# Side-chain replacements in a minibinder against a Nitrobacter STAS/SEC14 protein

The starting design is a 64-residue minibinder that meets its target through two helices and the loop between them. The target is a STAS/SEC14 domain-containing protein from an unclassified Nitrobacter, possibly a single domain of it. None of these binders has been made or assayed, so all structures and effects on binding are predictions.

Target sequence: MIGADLKLITRMRTFGSYAWHSMKSIRVSEVIEILPSPDNVFAIHVSGRLTGEDYDRMLAAIEAKLKAHERIFMFVDMIGFDDMTAEAFRKDISYSFGKLGEWHRFARNALVTDKQWMKLLAKAAALFLPQLQIQTFEPSDRDAAWAWLTGASSSRPTSG

Starting binder: NKLIEKVQETLFELYDKGKAKHMFFFGPQFVVGIVEKALKKNPEPSDEKIDKVVEKIKEIFENL

The two are predicted to dock like this:
């Protein structure tokens, strides 16, 4: 069963990855848009000011993916993101520390951003925490972000 | 855990200064990774080591 499941999962992932390119996004709030993705990827576009309620909606979707998969990839488009409310920040901190010992479940994290601070953070992560794979991509390089998330077998991103 | 508490306090201080309000999801995730690594090395770090971790976090985020 385990060996057969791996082969089936690999075949389904390849087929699902190809089909999902034709799907349309789903807007779930003024600031949150769920993007088409393979089943083992959480893909989102966040914009504007993220509230505590928005954070709850995002968390529910992330946790559904984690219930179905031991490890997932994250595609987070942050173009147009401004900030978060104090309530959202508090929830973000609480969730983050609640995941102590489980960060390996977020296997690769692609951030689409034009913000310098994100680039500096990714450099720091590569230096201090090589197990925590975070890479930033310019908005013109979204295809490279997807390739890094779904196609790479290397321990290091090719475009970072 | 004293390290976790001090780091959380530090993150809220950074938020109040306007330094962390745009650090959605991956900023705190990065900080938790630093804390996890430190606790794996030393589950009960001294106050001096806690202060060093806190200062490192401040330096990283104040230079972003």
């Amino acid at each position: 069963m385990i060996g057969a499941d791996l082969k089936l999962i690999t075949r389904m992932r390849t087929f699902g990855s190809y089909a999902w390119h034709s799907m349309k996004s789903i807007r779930v709030s003024e600031v949150i848009e769920i993007l088409p993705s393979p089943d083992n990827v959480f893909a989102i576009h966040v914009s504007g000011r993220l509230t505590g309620e928005d954070y709850d909606r995002m968390l529910a979707a992330i946790e559904a993916k984690l219930k179905a998969h031991e490890r997932i990839f994250m595609f987070v488009d942050m173009i147009g993101f401004d900030d978060m409310t104090a309530e959202a920040f508090r929830k973000d901190i609480s969730y983050s520390f609640g995941k102590l010992g489980e960060w390996h479940r977020f296997a690769r994290n692609a951030l689409v951003t034009d913000k310098q601070w994100m680039k500096l953070l990714a450099k720091a992560a590569a230096l201090f925490l090589p197990q925590l794979q975070i890479q930033t991509f310019e908005p013109s390089d979204r295809d490279a972000a997807w390739a890094w998330l779904t196609g790479a077998s290397s321990s290091r991103p090719t475009s970072g | 855990n004293k390290l976790i508490e001090k780091v959380q306090e530090t993150l809220f201080e950074l938020y109040d200064k306007g330094k962390a309000k745009h650090m959605f999801f991956f900023g705190p995730q990065f900080v938790v990774g630093i804390v996890e690594k430190a606790l794996k090395k030393n589950p009960e770090p001294s106050d001096e080591k806690i202060d060093k971790v806190v200062e490192k976090i401040k330096e990283i985020f104040e230079n972003l």

The binder's first helix lies along target Phe89, Ile93 and Phe97. Binder Phe24 and Phe25 in the loop, with Phe26 just beyond, reach largely nonpolar surfaces that include the target's strands, while the second helix meets target Trp103 and the stretch from Leu121 to Leu129. Each mutant is made from, and compared with, the working design, the best obtained up to that point.

## H22K + F30L

Binder His22 rests against target Trp117, and binder Phe30 against target Leu121, Ala124, Ala125, Phe128 and Leu129. With both replaced, predicted affinity is essentially unchanged, and the starting design stays. Lys22 still meets Trp117, and Leu30 keeps every partner but Leu129, suggesting that this patch does not require an aromatic ring.

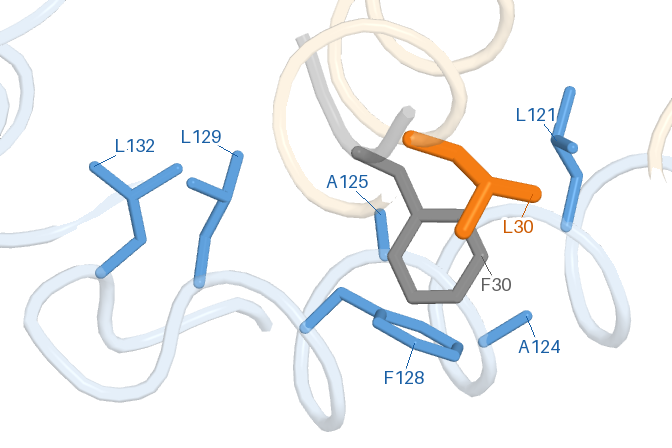
F30L beside target Leu121, Ala124, Ala125, Phe128 and Leu129, with the old side chain gray, the new one orange and the target blue. Only one of the repeated predictions is pictured each time, with dashes for its possible hydrogen bonds; a bond that most other predictions lack is treated as absent in the text.

## L11S + F30L

Here the same replacement of Phe30 accompanies one at Leu11, which touches target Phe89 and Ile93 from the first helix. The mutant ranks level with the starting design and is not kept. Ser11 reaches both partners, so a small, uncharged side chain appears tolerable there.

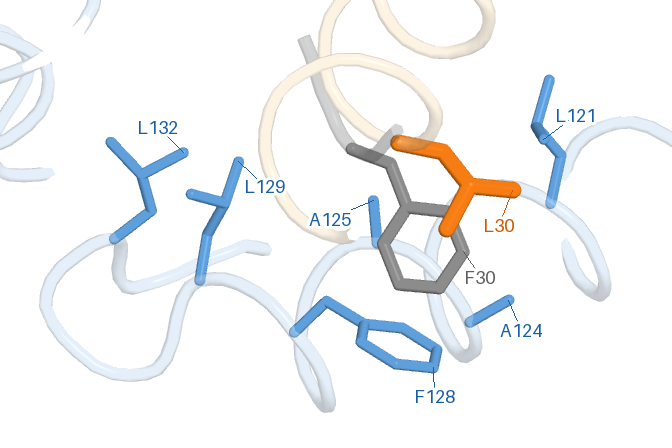
F30L with target Leu121, Ala124, Ala125, Phe128 and Leu129.

## L11D + E36Q

Leu11 now becomes aspartate. Glutamine replaces binder Glu36, which touches target Leu100 and hydrogen-bonds to the backbone of target Gly101. Predicted binding is weaker, and the pair is dropped. Gln36 lacks the hydrogen bond, while Asp11 holds a charge against Phe89 and Ile93. Stripping water from a carboxylate on a nonpolar surface is a likely cost, although the two effects are not separated.

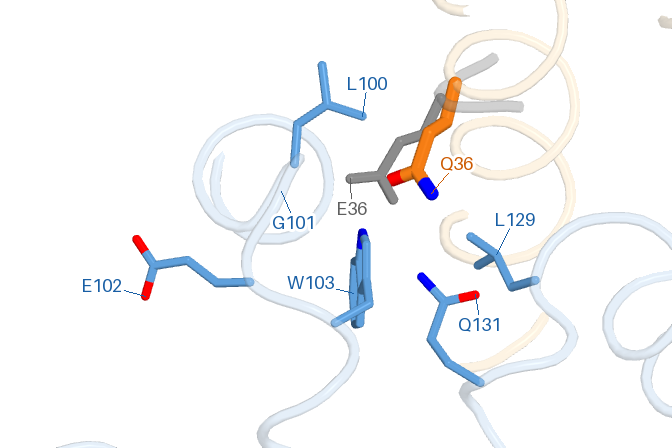
E36Q near target Leu100, Gly101 and Trp103.

## K21R + F26Y + E36Q

Binder Lys21 touches target Asp83 and pairs backbone to backbone with target Met84. Binder Phe26 lies on the target's strands at Val76, Asn109, Leu111 and Ile134. Replacing both, along with Glu36, gives higher predicted affinity, and this mutant becomes the working design.

Tyr26 gains a hydrogen bond to Asn109, a polar residue among nonpolar neighbors. Arg21 preserves the backbone pairing but approaches the like charge of target Arg49, and Gln36 touches only Leu100. The tyrosine hydroxyl is the most plausible source of the gain, though it is not isolated here.

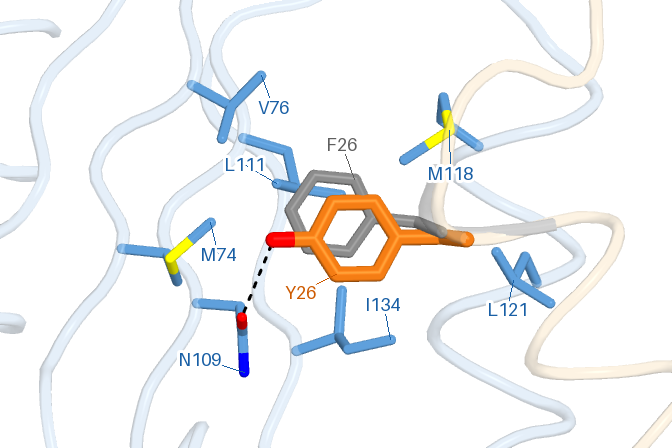
F26Y among target Val76, Asn109, Leu111 and Ile134.

## L11N + V35T

These replacements put polar groups at Leu11, beside target Phe89 and Ile93, and at binder Val35, beside target Phe97. The mutant ranks far lower and is discarded. Both new residues keep the old partners, so the contacts alone do not explain the drop. Since Ser11 is tolerated, the cost may lie in burying the larger amide, the threonine hydroxyl, or both.

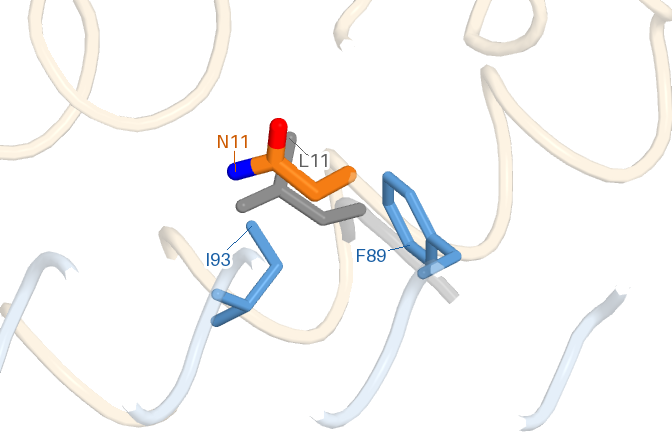
L11N next to target Phe89 and Ile93.

## F12Q + H22F

Binder Phe12 covers target Phe89, Arg90 and Ile93, and His22 leans on target Trp117. Predicted binding scarcely moves when they are replaced, and the working design stands. Gln12 only grazes Phe89 and Arg90, while Phe22 moves to Phe89. Either the ring at position 12 matters little or the new one compensates.

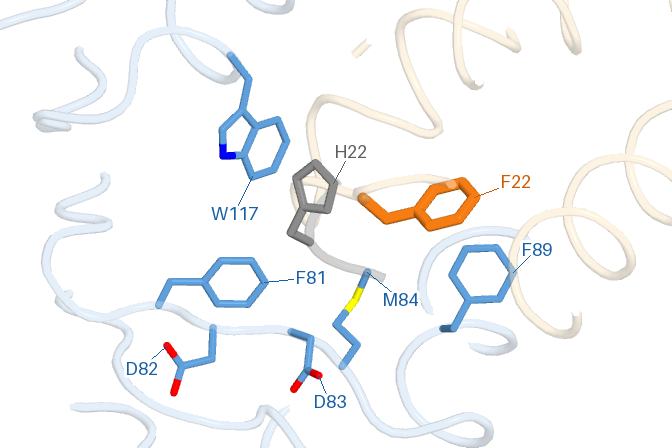
H22F with target Asp83, Met84, Phe89 and Trp117.

## R21F + L64V

Arg21 pairs with the backbone of target Met84 near Arg49, and the binder's terminal Leu64 touches target Trp117 and Leu120. Predicted affinity is lower for this mutant, which is set aside. Phe21 contacts target Phe89 but loses the backbone bond, the shorter Val64 finds no lasting partner, and binder Phe25 loses several contacts. A shifted loop may outweigh any relief from charge repulsion.

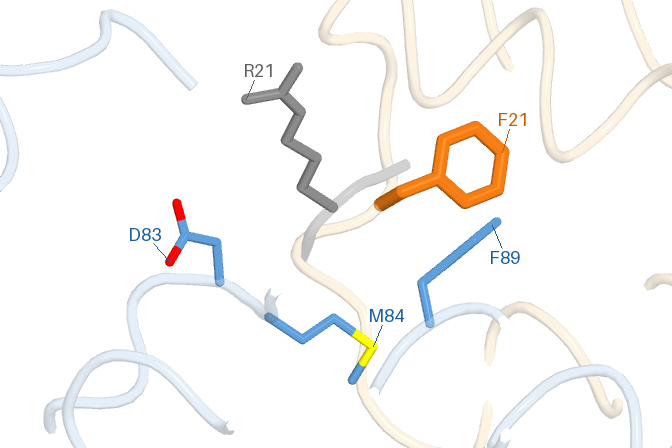
R21F near target Asp83, Met84 and Phe89.

## Y15F + P28A

Binder Tyr15 hydrogen-bonds to the target backbone at Met84 and Ala86 and rests on Thr85, Ala86 and Phe89. Binder Pro28 touches target Asp92 and Ile93. The mutant ranks about the same, so neither replacement is adopted. Phe15 retains the packing without the hydrogen bonds, and Ala28 just brushes target Asp92 and Ser96. The hydroxyl at position 15 seems dispensable in this setting.

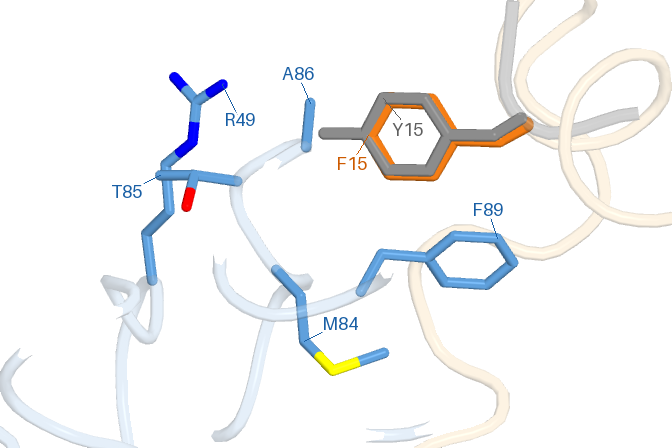
Y15F beside target Met84, Thr85, Ala86 and Phe89.

## Q8I + K37R

Binder Gln8 lies against target Ile93 and Phe97, while binder Lys37 touches target Phe128 and bonds to the backbone of target Leu127. Their replacement leaves predicted affinity much as it was, and the working design is retained. Ile8 and Arg37 reproduce the old contacts, which may be why extra hydrophobicity at position 8 brings no evident benefit.

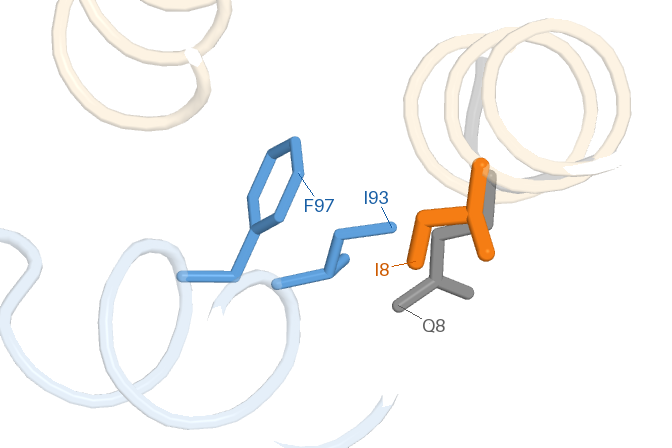
Q8I against target Ile93 and Phe97.

## M23F + Y26F

Binder Met23 touches target Trp117, and Tyr26 sits on target Val76, Asn109 and Leu111 with its hydrogen bond to Asn109. With phenylalanine at both positions, predicted binding is weaker and the mutant is rejected. Phe23 still meets Trp117, but Phe26 keeps only Leu111, pointing to position 26 as the likelier cause.

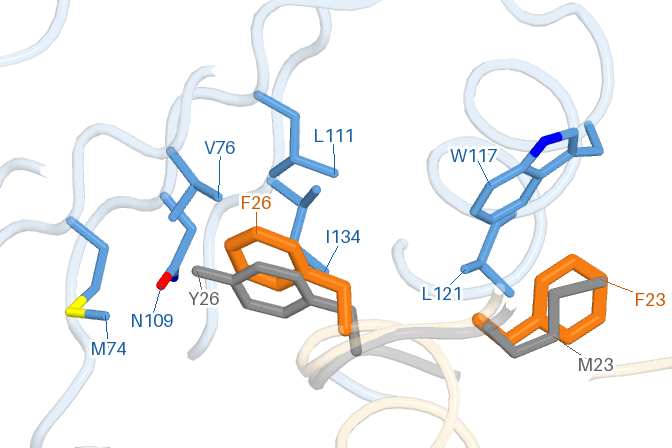
Y26F and M23F with target Val76, Asn109, Leu111 and Trp117.

## Y15F + Y26F

This pair removes the hydroxyls that link Tyr15 to the target backbone and Tyr26 to target Asn109. Predicted affinity is far lower, and both tyrosines stay. Phe26 spreads onto target Leu121, Ala122 and Ile134, yet neither ring can make the former hydrogen bonds. Because Y15F is tolerated alongside P28A, the Asn109 bond is probably the greater loss, although the two losses may compound.

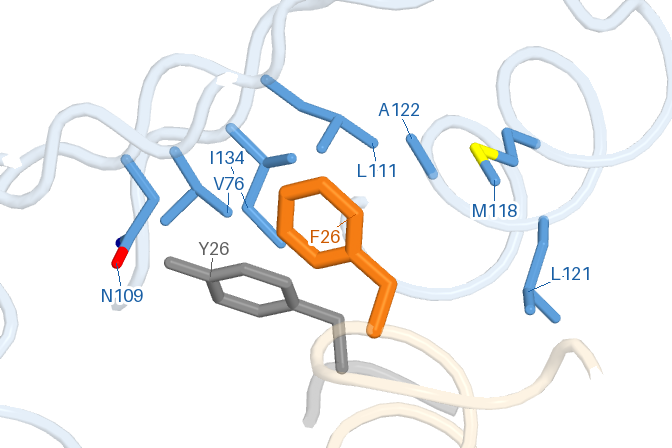
Y26F among target Asn109, Leu111, Leu121, Ala122 and Ile134.

## F30L + V31A

In the working design, Phe30 touches target Leu121, Ala124, Phe128 and Leu129, whereas binder Val31 has no persistent partner. The mutant with both made smaller ranks higher and becomes the working design. Leu30 trades Leu129 for target Ala125, and Ala31 meets target Phe97. Less bulk may let the second helix seat more closely. The earlier mutants containing F30L show no gain, which suggests a role for Ala31 or for the combination.

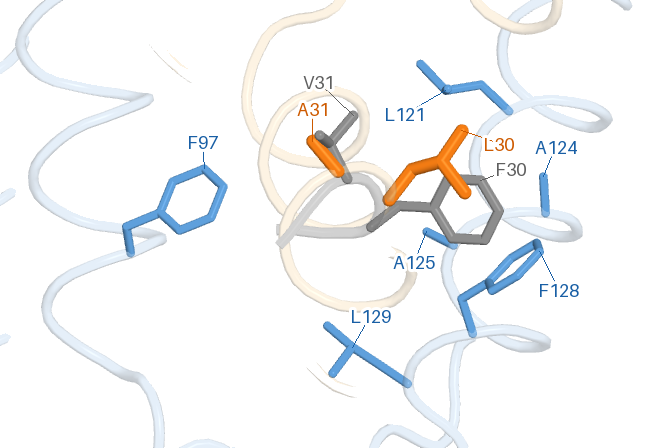
F30L and V31A with target Phe97, Leu121, Ala124, Ala125 and Phe128.

## Y15F + Y26F with Leu30 and Ala31

In this background, Tyr15 still bonds to the backbone of target Met84 and Ala86, and Tyr26 to target Asn109. Removing both hydroxyls makes predicted binding far weaker, so the working design is unchanged. Phe26 leaves target Asn109 and Met78 and picks up Ala122. The hydroxyl may thus position the ring as well as satisfy the asparagine.

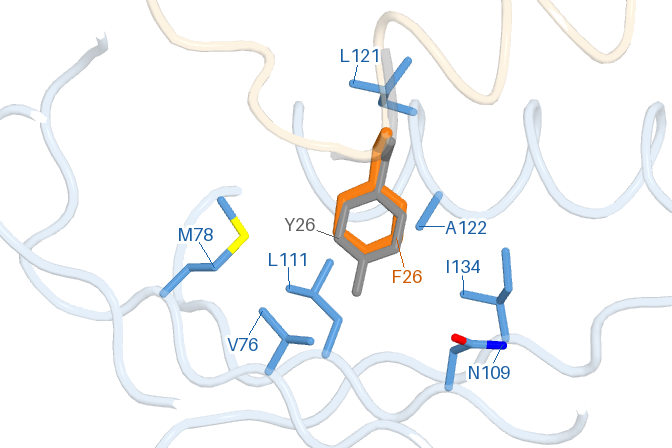
Y26F with target Met78, Asn109, Leu111, Leu121 and Ala122.

## H22K + Q29M

His22 touches only target Trp117, and binder Gln29 only target Trp103. Predicted affinity is higher after their replacement, and both are carried forward.

Met29 extends from Trp103 to target Ala125, Leu129 and Leu132, a nonpolar recess well suited to a flexible, hydrophobic side chain. Lys22 keeps Trp117, touches target Asp83 and hydrogen-bonds to the backbone of target Asp82. The earlier H22K mutant shows neither these added contacts nor a gain, so Met29 is the likelier contributor, though both may help.

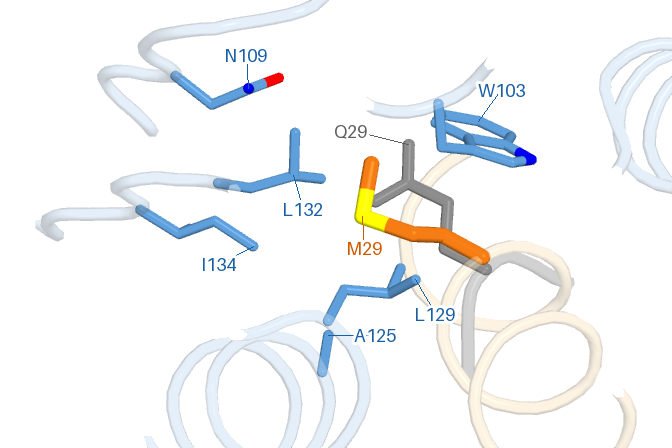
Q29M beside target Trp103, Ala125, Leu129 and Leu132.

## A20R + K22H + F24K

Binder Ala20 touches target Phe89, and Lys22 meets target Asp82, Asp83 and Trp117. Binder Phe24 fills a pocket lined by target Val46, Leu50, Tyr55, Met58, Met78, Phe81 and Met84. This triple mutant ranks far lower and is not kept.

Lys24 leaves the pocket and forms a salt bridge with Asp83, Arg20 has no stable contact, and His22 only skims target Leu121. Binder Phe25 moves onto some of the pocket's methionines. The loop apparently rearranges, most likely because a charge cannot stand in for the buried ring.

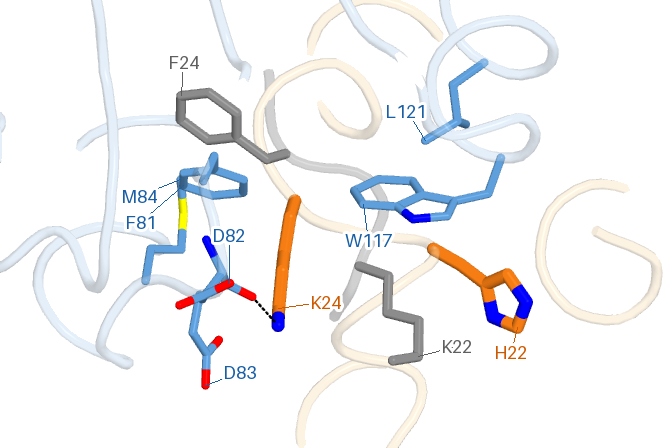
F24K and K22H, with the old binder overlaid on the new pose, near target Phe81, Asp82, Asp83 and Trp117.

## I4L + L30K

Binder Ile4 touches target Phe97 and Leu100, and Leu30 covers target Leu121, Ala124, Ala125 and Phe128. Predicted binding is far weaker for the mutant, which is discarded. Leu4 keeps both partners, whereas Lys30 retains only the alanines. A patch that accepts phenylalanine or leucine probably has no way to accommodate a charge.

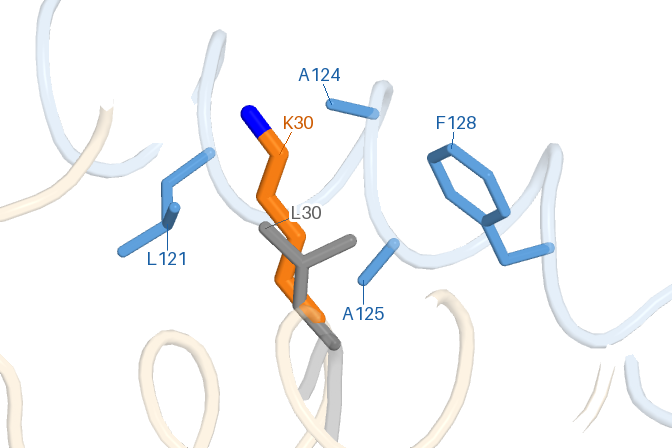
L30K with target Leu121, Ala124, Ala125 and Phe128.

## Y15F + Y26F with Lys22 and Met29

Tyr15 and Tyr26, still bonded to the target backbone and to target Asn109 respectively, are here replaced in the design carrying Lys22 and Met29. Predicted affinity is lower, and the tyrosines are retained. Both phenylalanines pack extensively, with Phe26 reaching target Ala122 and Ile134, but this apparently does not repay the lost hydrogen bonds.

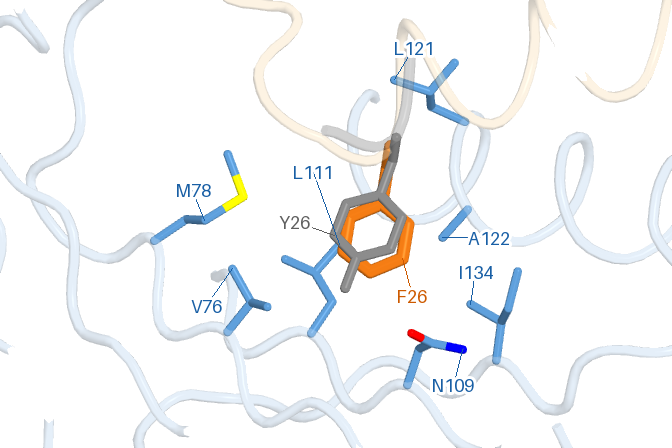
Y26F among target Asn109, Leu111, Leu121, Ala122 and Ile134.

## The resulting design and what the target favors

The best design carries K21R + H22K + F26Y + Q29M + F30L + V31A + E36Q. It ranks far higher than the starting design, and its interface is predicted with confidence. In this model, Arg21 also forms a salt bridge with target Asp83, and Gln36 bonds to the backbone of target Gly101.

Final binder: NKLIEKVQETLFELYDKGKARKMFFYGPMLAVGIVQKALKKNPEPSDEKIDKVVEKIKEIFENL

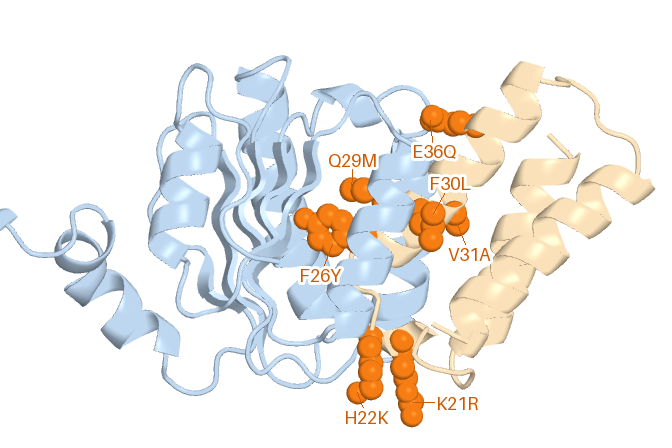
The whole complex, with the target pale blue, the binder pale orange and side chains that differ from the start as orange spheres.

The predictions favor a hydrophobic center with well-placed hydrogen bonds, although no replacement is examined alone. Binder position 24 suits an aromatic ring in the pocket around target Tyr55 and Phe81, with Phe25 alongside. Position 26 favors tyrosine, which both covers the target's strands and bonds to Asn109. On the second helix, the preferred set is methionine at 29, leucine at 30 and a small residue at 31, facing target Trp103, Phe128 and Phe97 respectively. Around target Asp82 to Met84, the favored loop keeps its backbone pairing and has basic side chains at 21 and 22.

Binder positions 8, 12, 15, 28 and 37 appear more forgiving. The predictions disfavor charges on the nonpolar surfaces facing positions 11, 24 and 30, the polar pair Asn11 and Thr35, and phenylalanine at 21 combined with a shortened side chain at 64. Most consistently, they disfavor mutants that give up the hydroxyl of Tyr26.